Target, a cytoplasmic protein: MKTPLNMLHDIVAQISEGTTLLEMIYINTEEMNEETDCALTCIIRSFDKTSEIAYAYIEELAKNEKAAPSHRRKYN

Starting nanobody, numbered sequentially rather than by an antibody scheme: QLQLVESGGGLVQAGGSLRLSCTASGSSFLMGWFRQGPGKEREFVAVIRVFLGNTYYVDSVKGRFTISRDNAKNTLYLQMNSLKSEDTAVYYCAAGDLNPFGPDYWGKGTRVTVSS

The predicted pose of the binder on its target:
């Protein structure tokens, strides 16, 4: 069963996966012109801002939910 | 097999400071800290994107806790300032590549007790 909090965790995980792939490209590219460098860093920054928004909503939802610790799932 | 060993936990008075360390046997794209308070589920505290340096914090620790990494020593830190009794927990170092909320590797934990 997916709660709104669990759905936000899934969204952050997907954004994080994309960010890791962009990081791999960025750190493993030996020669990169300034235009490509700027484009990659801008995309990574955009994903970072989206993640910050999602983290903020996760916190708001966690404050509104009463504790139900025995059936809360962790993402793998 | 990535191994994580935490240290630096202890007893500290409210308002005090403490720095946790986590030595890793290898690298990952994400490293972070979770904590588990008495009678509570383990919760996310902070994460760092190791190579880019971007950090994220749970709202309750923003401005008080700072996650950082020393790449030369392969060591993750959590600087905890202005400690509150609510920060009392076992703190776990965690690492992975993809999901900050579902890391692949965990340390054994280090206990932090904040007395009033």
């Amino acid at each position: 069963m997916k709660t709104p909090l669990n759905m936000l965790h899934d969204i952050v995980a997907q954004i994080s996966e994309g960010t890791t792939l962009l990081e791999m490209i960025y750190i493993n590219t030996e020669e990169m012109n300034e235009e490509t460098d700027c484009a990659l860093t801008c995309i990574i920054r955009s994903f970072d801002k989206t993640s910050e928004i999602a983290y903020a909503y996760i916190e708001e939802l966690a404050k509104n939910e009463k504790a139900a610790p025995s059936h809360r799932r962790k993402y793998n | 097999q990535l191994q994580l060993v935490e240290s630096g936990g202890g007893l500290v008075q409210a308002g005090g400071s403490l720095r946790l360390s986590c030595t890793a046997s290898g690298s990952s794209f994400l490293m972070g800290w979770f904590r588990q308070g008495p009678g509570k589920e383990r919760e996310f505290v902070a994460v760092i994107r190791v190579f880019l340096g971007n950090t994220y914090y749970v709202d309750s620790v923003k401005g008080r806790f700072t996650i950082s990494r020393d790449n030369a020593k392969n060591t993750l830190y959590l600087q905890m300032n202005s400690l509150k009794s609510e920060d009392t927990a076992v703190y776990y170092c965690a690492a992975g590549d993809l999901n900050p909320f579902g890391p692949d590797y965990w340390g054994k934990g280090t206990r932090v007790t904040v007395s009033s």

Every structure and change in binding described here is predicted, not measured.

## Mutant 1

Does the nanobody lose affinity with Gly102→Glu?

Yes, predicted affinity falls, so the starting design remains the parent, the best design so far. Gly102 has no steady target contact, and the mutant cannot be placed reliably, so contacts do not explain the loss.

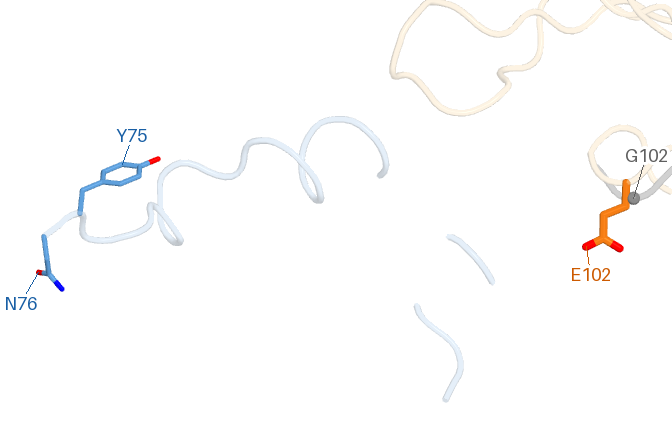
Gly102→Glu near target Tyr75 and Asn76, with the old residue gray, the new orange and the target's blue. The close-ups each come from a single predicted structure, whose polar contacts are dashed; a bond that most other predictions lack is treated as absent in the text.

## Mutant 2

Is Gly102→Leu likely to strengthen binding?

No, it is predicted to be about neutral. Like glycine, leucine finds no lasting partner on the target in this design. The parent stays.

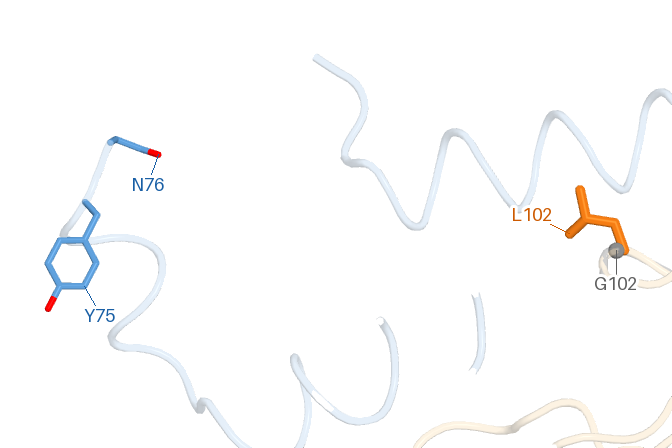
Gly102→Leu near target Tyr75 and Asn76.

## Mutant 3

In which direction, if any, does Leu52→His + Asn99→Val move binding?

Downward: predicted binding deteriorates sharply, and neither replacement is kept. In the parent, Leu52 rests against target Glu23 and Ile44, and Asn99 against target Ala13. The mutant has no dependable pose, and either replacement could be responsible.

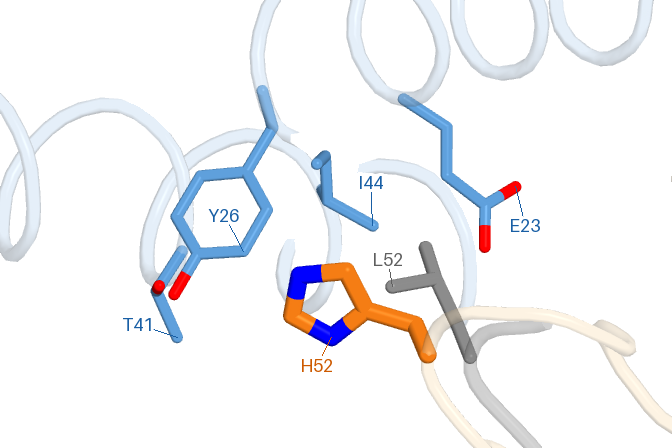
Leu52→His near target Glu23, Tyr26, Thr41 and Ile44.

## Mutant 4

Does Pro100→Ser affect how the nanobody binds?

It seems to: modelled binding weakens, so proline stays. Pro100 lies against target Ser16, while the serine mutant's placement is uncertain. Proline restricts the backbone, so replacing it may loosen the binding loop.

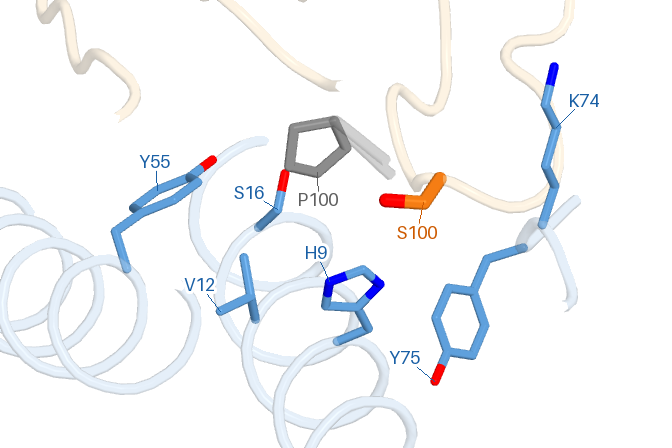
Pro100→Ser overlaid on the parent's pose, near target His9, Val12, Ser16 and Tyr55.

## Mutant 5

Is Arg49→Leu enhancing, neutral or detrimental for affinity?

Strongly detrimental in the prediction, and it is dropped. Arg49 hydrogen-bonds to target Ser16 and Thr20, touches Thr19 and forms a salt bridge with Glu23. Leucine's side chain can make none of those polar links, which probably explains why no convincing complex emerges.

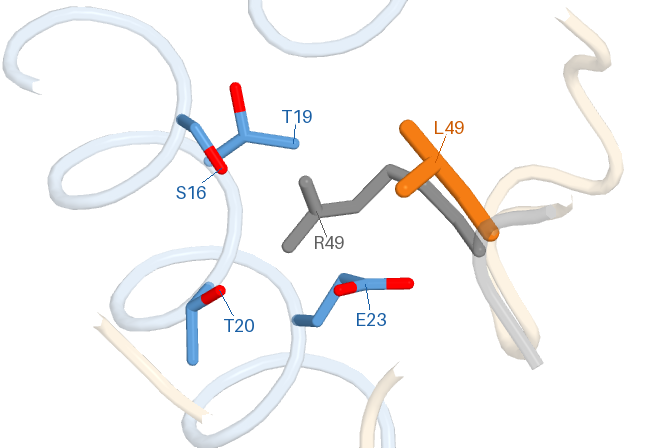
Arg49→Leu overlaid on the parent's pose, near target Ser16, Thr19, Thr20 and Glu23.

## Mutant 6

Does the Phe51→Leu + Asn99→Asp mutant lose affinity?

No, it gains predicted affinity and becomes the parent. Phe51 touches only target Ile27, whereas Leu51 also reaches Glu23 and Met24. Binder position 99 trades contact with target Ala13 for a hydrogen bond to His9.

The pose shifts too: binder Arg49 adds a hydrogen bond to the target's Ser16 backbone, binder Leu52 exchanges target Ile44 for Ile27, and binder Phe29 leaves target Glu23 and Ile27. Leucine may fit the helix better, and aspartate is a good acceptor for histidine, but their contributions cannot be separated.

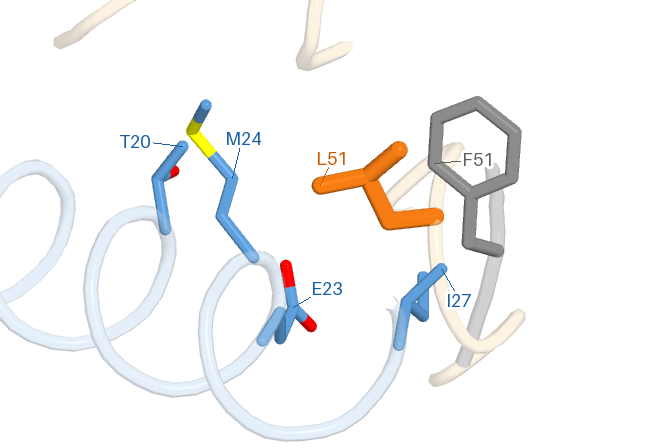
Phe51→Leu near target Thr20, Glu23, Met24 and Ile27.

## Mutant 7

Is Arg49→Leu + Asp99→Gln likely to strengthen binding?

No, it is expected to weaken it greatly, so the parent stands. The pair removes arginine's polar network and the aspartate that bonds to target His9, leaving no reliable pose. Arg49→Leu is very damaging alone in mutant 5, so glutamine's own effect remains unknown.

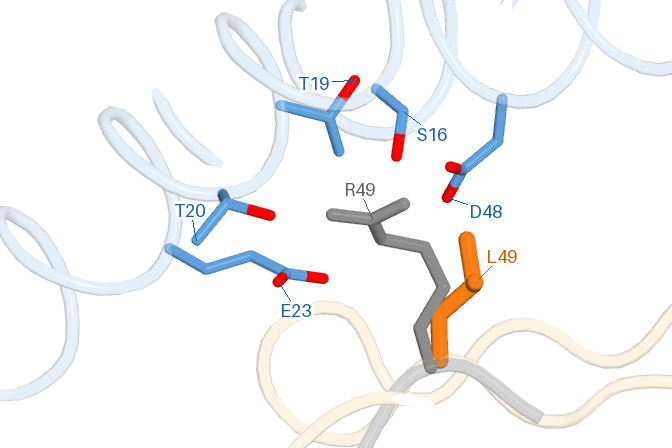
Arg49→Leu overlaid on the parent's pose, near target Ser16, Thr20, Glu23 and Asp48.

## Mutant 8

Which way, if any, does binding move with Asn54→Gly + Phe101→Glu?

Steeply downward in the model, and both are discarded. Asn54 hydrogen-bonds to target Asp48, and Phe101 sits against target His9, Tyr55, Ile58 and Glu59. The mutant has no clear placement. Losing the hydrogen bond, putting an acid near target Glu59, or both could be the cause.

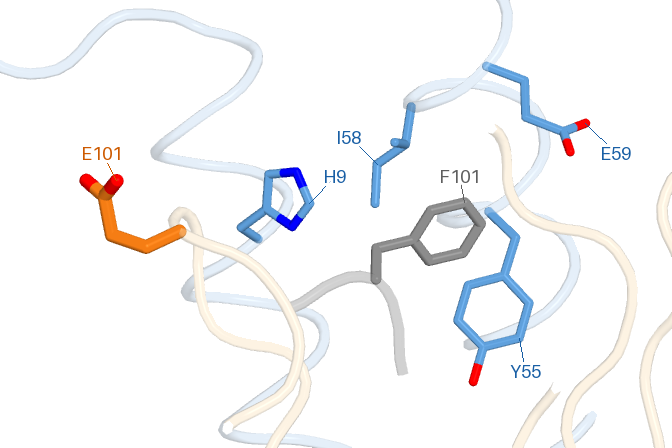
Phe101→Glu overlaid on the parent's pose, near target His9, Tyr55, Ile58 and Glu59.

## Mutant 9

Does Leu98→Lys make a difference to binding?

It seems to: predicted binding improves, making this the parent. Lysine keeps the backbone hydrogen bond to target Ser16 and the contact with target Glu17, now with a salt bridge to that glutamate. Matching its charge is the likely benefit. Elsewhere, binder Phe29 regains target Glu23 and Ile27, binder Leu52 trades target Glu23 and Tyr26 for Ile44, and binder Arg49 loses its bond to the target's backbone.

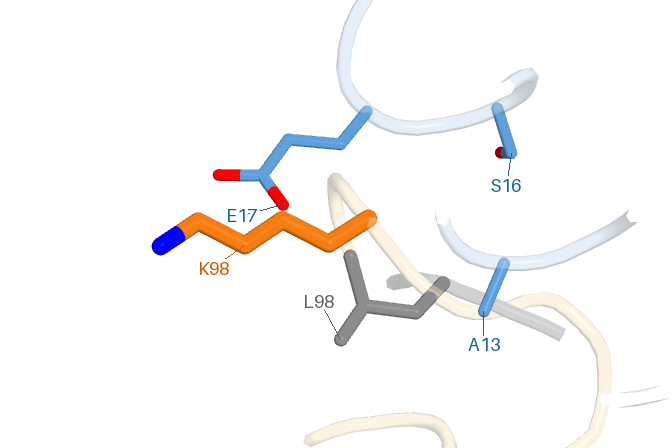
Leu98→Lys near target Ala13, Ser16 and Glu17.

## Mutant 10

How should Phe101→Leu be classed: enhancing, neutral or detrimental?

Detrimental to computed affinity, so phenylalanine stays. Its ring touches target His9, Val12, Tyr55 and Ile58, while leucine retains only His9 and Tyr55. Binder Asp59 also loses a backbone hydrogen bond to target Glu59. Being hydrophobic is apparently not enough without the ring's reach.

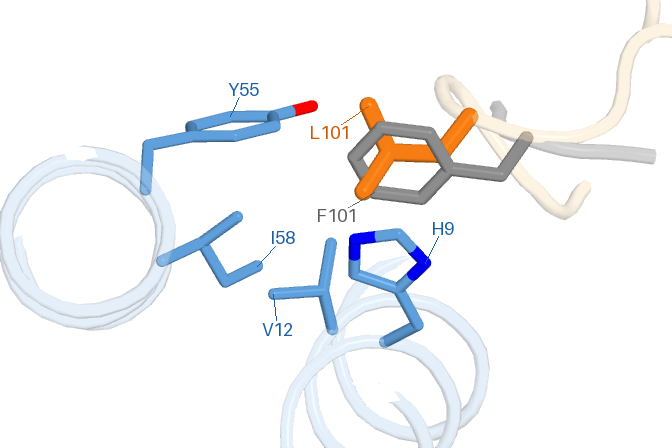
Phe101→Leu near target His9, Val12, Tyr55 and Ile58.

## Mutant 11

Does Phe29→Arg + Phe101→Pro cost affinity?

Yes, the predicted loss is large, and the parent is retained. Phe29 covers target Thr20, Glu23, Met24 and Ile27, and Phe101 covers the patch around target Tyr55. With both rings gone, no trustworthy pose remains, and the blame cannot be divided.

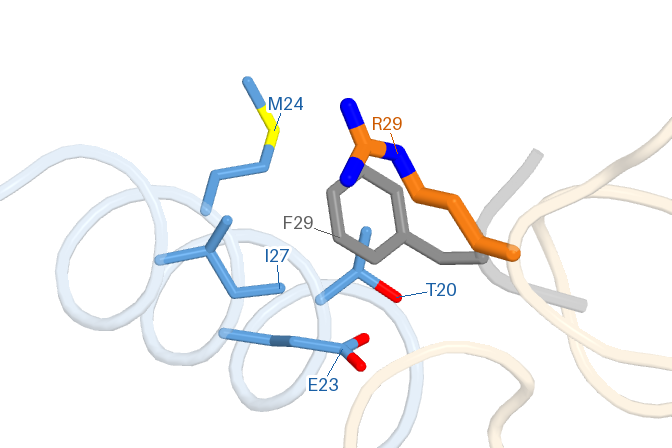
Phe29→Arg near target Thr20, Glu23, Met24 and Ile27.

## Mutant 12

Is Leu30→Arg likely to tighten binding?

No, modelled binding is far weaker, so leucine stays. Leu30 only grazes target Ser16, so lost contact hardly explains why the mutant lacks a settled pose. A long, charged side chain might crowd the interface or disturb the nanobody's own loops.

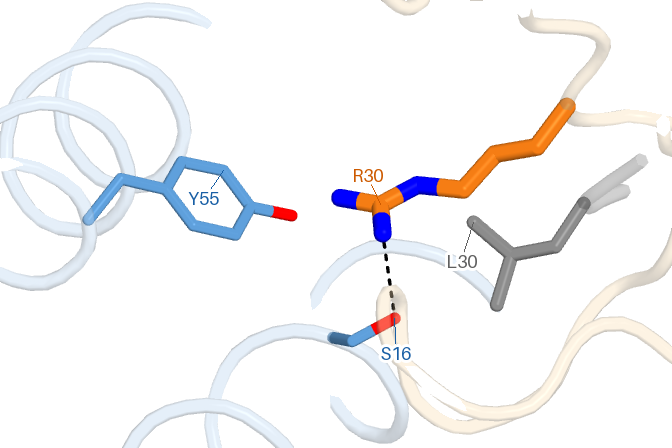
Leu30→Arg near target Ser16 and Tyr55.

## Mutant 13

In which direction, if any, does Gly102→Leu move binding in the current parent?

Upward: predicted binding improves, and this becomes the parent. Where glycine has no steady contact, leucine now rests on target His9. The pose shifts, with binder Leu51 gaining target Met24, binder Leu52 gaining target Glu23, and binder Arg49 recovering its bond to the target's Ser16 backbone. Binder Phe29 and Asp59 give up some contacts. The same replacement is neutral in mutant 2, suggesting that its value depends on replacements adopted since.

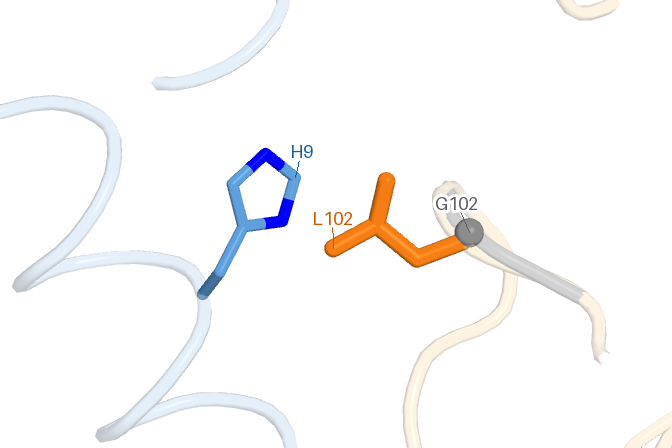
Gly102→Leu near target His9, with the old binder overlaid on the new pose.

## Mutant 14

Does Phe101→Val affect binding?

It appears to: computed binding weakens greatly, and valine is rejected. Phe101 here spans target Tyr55, Ile58 and Glu59, but valine reaches only Tyr55. Binder Tyr56 also loses its hydrogen bond to target Glu59, and binder Lys98 and Asp99 lose target Ala13 and Val12, respectively. As with leucine, a smaller side chain seems unable to cover this patch.

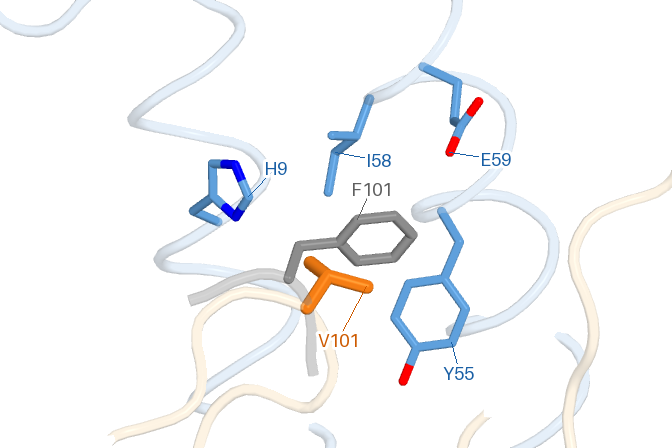
Phe101→Val near target His9, Tyr55, Ile58 and Glu59.

## Mutant 15

Is the effect of Leu52→Thr enhancing, neutral or detrimental?

Severely detrimental to predicted affinity, so the parent stands. Leu52 nestles among target Glu23, Tyr26, Ile27 and Ile44. Threonine keeps only Glu23, to which it adds a hydrogen bond. That bond apparently cannot repay the lost hydrophobic packing.

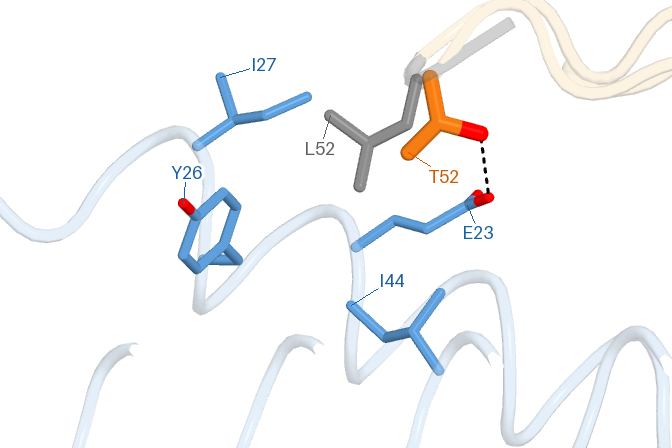
Leu52→Thr near target Glu23, Tyr26, Ile27 and Ile44.

## Mutant 16

Does the Asn54→Ser + Phe101→Pro mutant lose affinity?

Yes, modelled affinity drops sharply, and neither replacement is kept. Asn54 touches target Asp48, and Phe101 touches target Tyr55, Ile58 and Glu59, whereas the mutant cannot be positioned with confidence. The single replacements of Phe101 make the missing ring a likely cause, but serine may contribute.

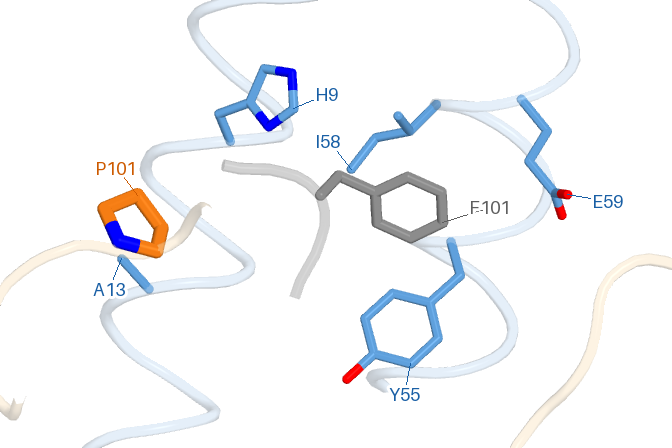
Phe101→Pro overlaid on the parent's pose, near target His9, Tyr55, Ile58 and Glu59.

## Mutant 17

Is Leu102→Phe likely to strengthen binding?

No, predicted binding is about the same, so leucine stays. Phenylalanine keeps target His9 and adds Tyr75, while binder Arg49 and Phe101 gain packing against target Glu23 and His9, respectively. The extra contacts bring no evident advantage.

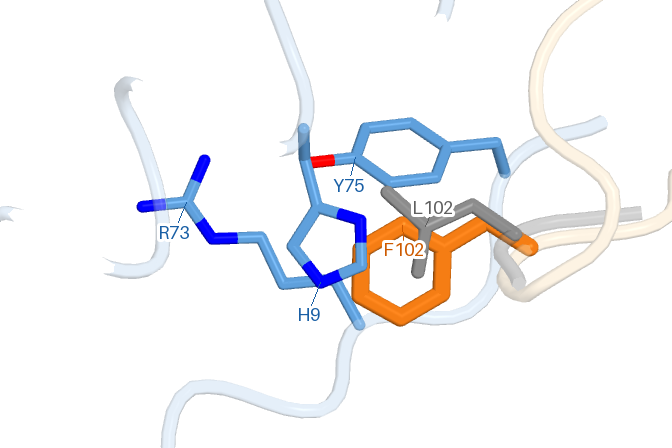
Leu102→Phe near target His9, Arg73 and Tyr75.

## What this target wants

The best design is mutant 13, carrying Phe51→Leu + Leu98→Lys + Asn99→Asp + Gly102→Leu. It is predicted to bind far better than the start, through a confidently modelled interface.

Its sequence: QLQLVESGGGLVQAGGSLRLSCTASGSSFLMGWFRQGPGKEREFVAVIRVLLGNTYYVDSVKGRFTISRDNAKNTLYLQMNSLKSEDTAVYYCAAGDKDPFLPDYWGKGTRVTVSS

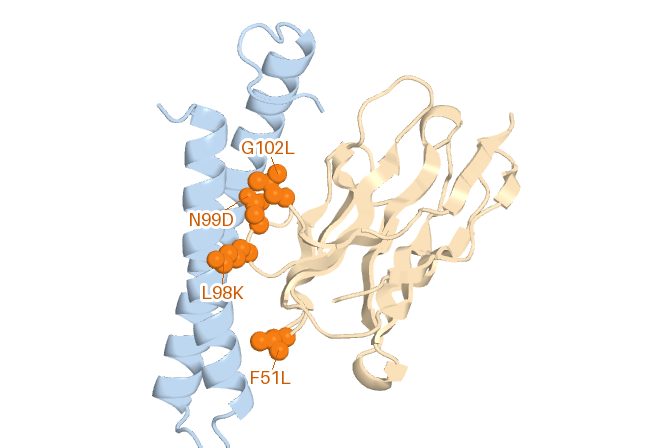
The final complex, with the target pale blue, the binder pale orange and side chains that differ from the start as orange spheres.

The predictions favor three anchors on the binder: arginine at 49 for target Ser16, Thr20 and Glu23; hydrophobic leucine at 52 for target Tyr26, Ile27 and Ile44; and a phenylalanine ring at 101 for target Tyr55 and Ile58. They also favor lysine at 98 opposite target Glu17, proline at 100, and leucine at 51 with aspartate at 99, supported only as a pair. With these in place, leucine or phenylalanine at 102 can rest on target His9.

They disfavor smaller side chains at binder position 101, threonine at 52, leucine at 49 and serine at 100. They also disfavor arginine at 30 and glutamate at 102, even though the residues those replace scarcely meet the target.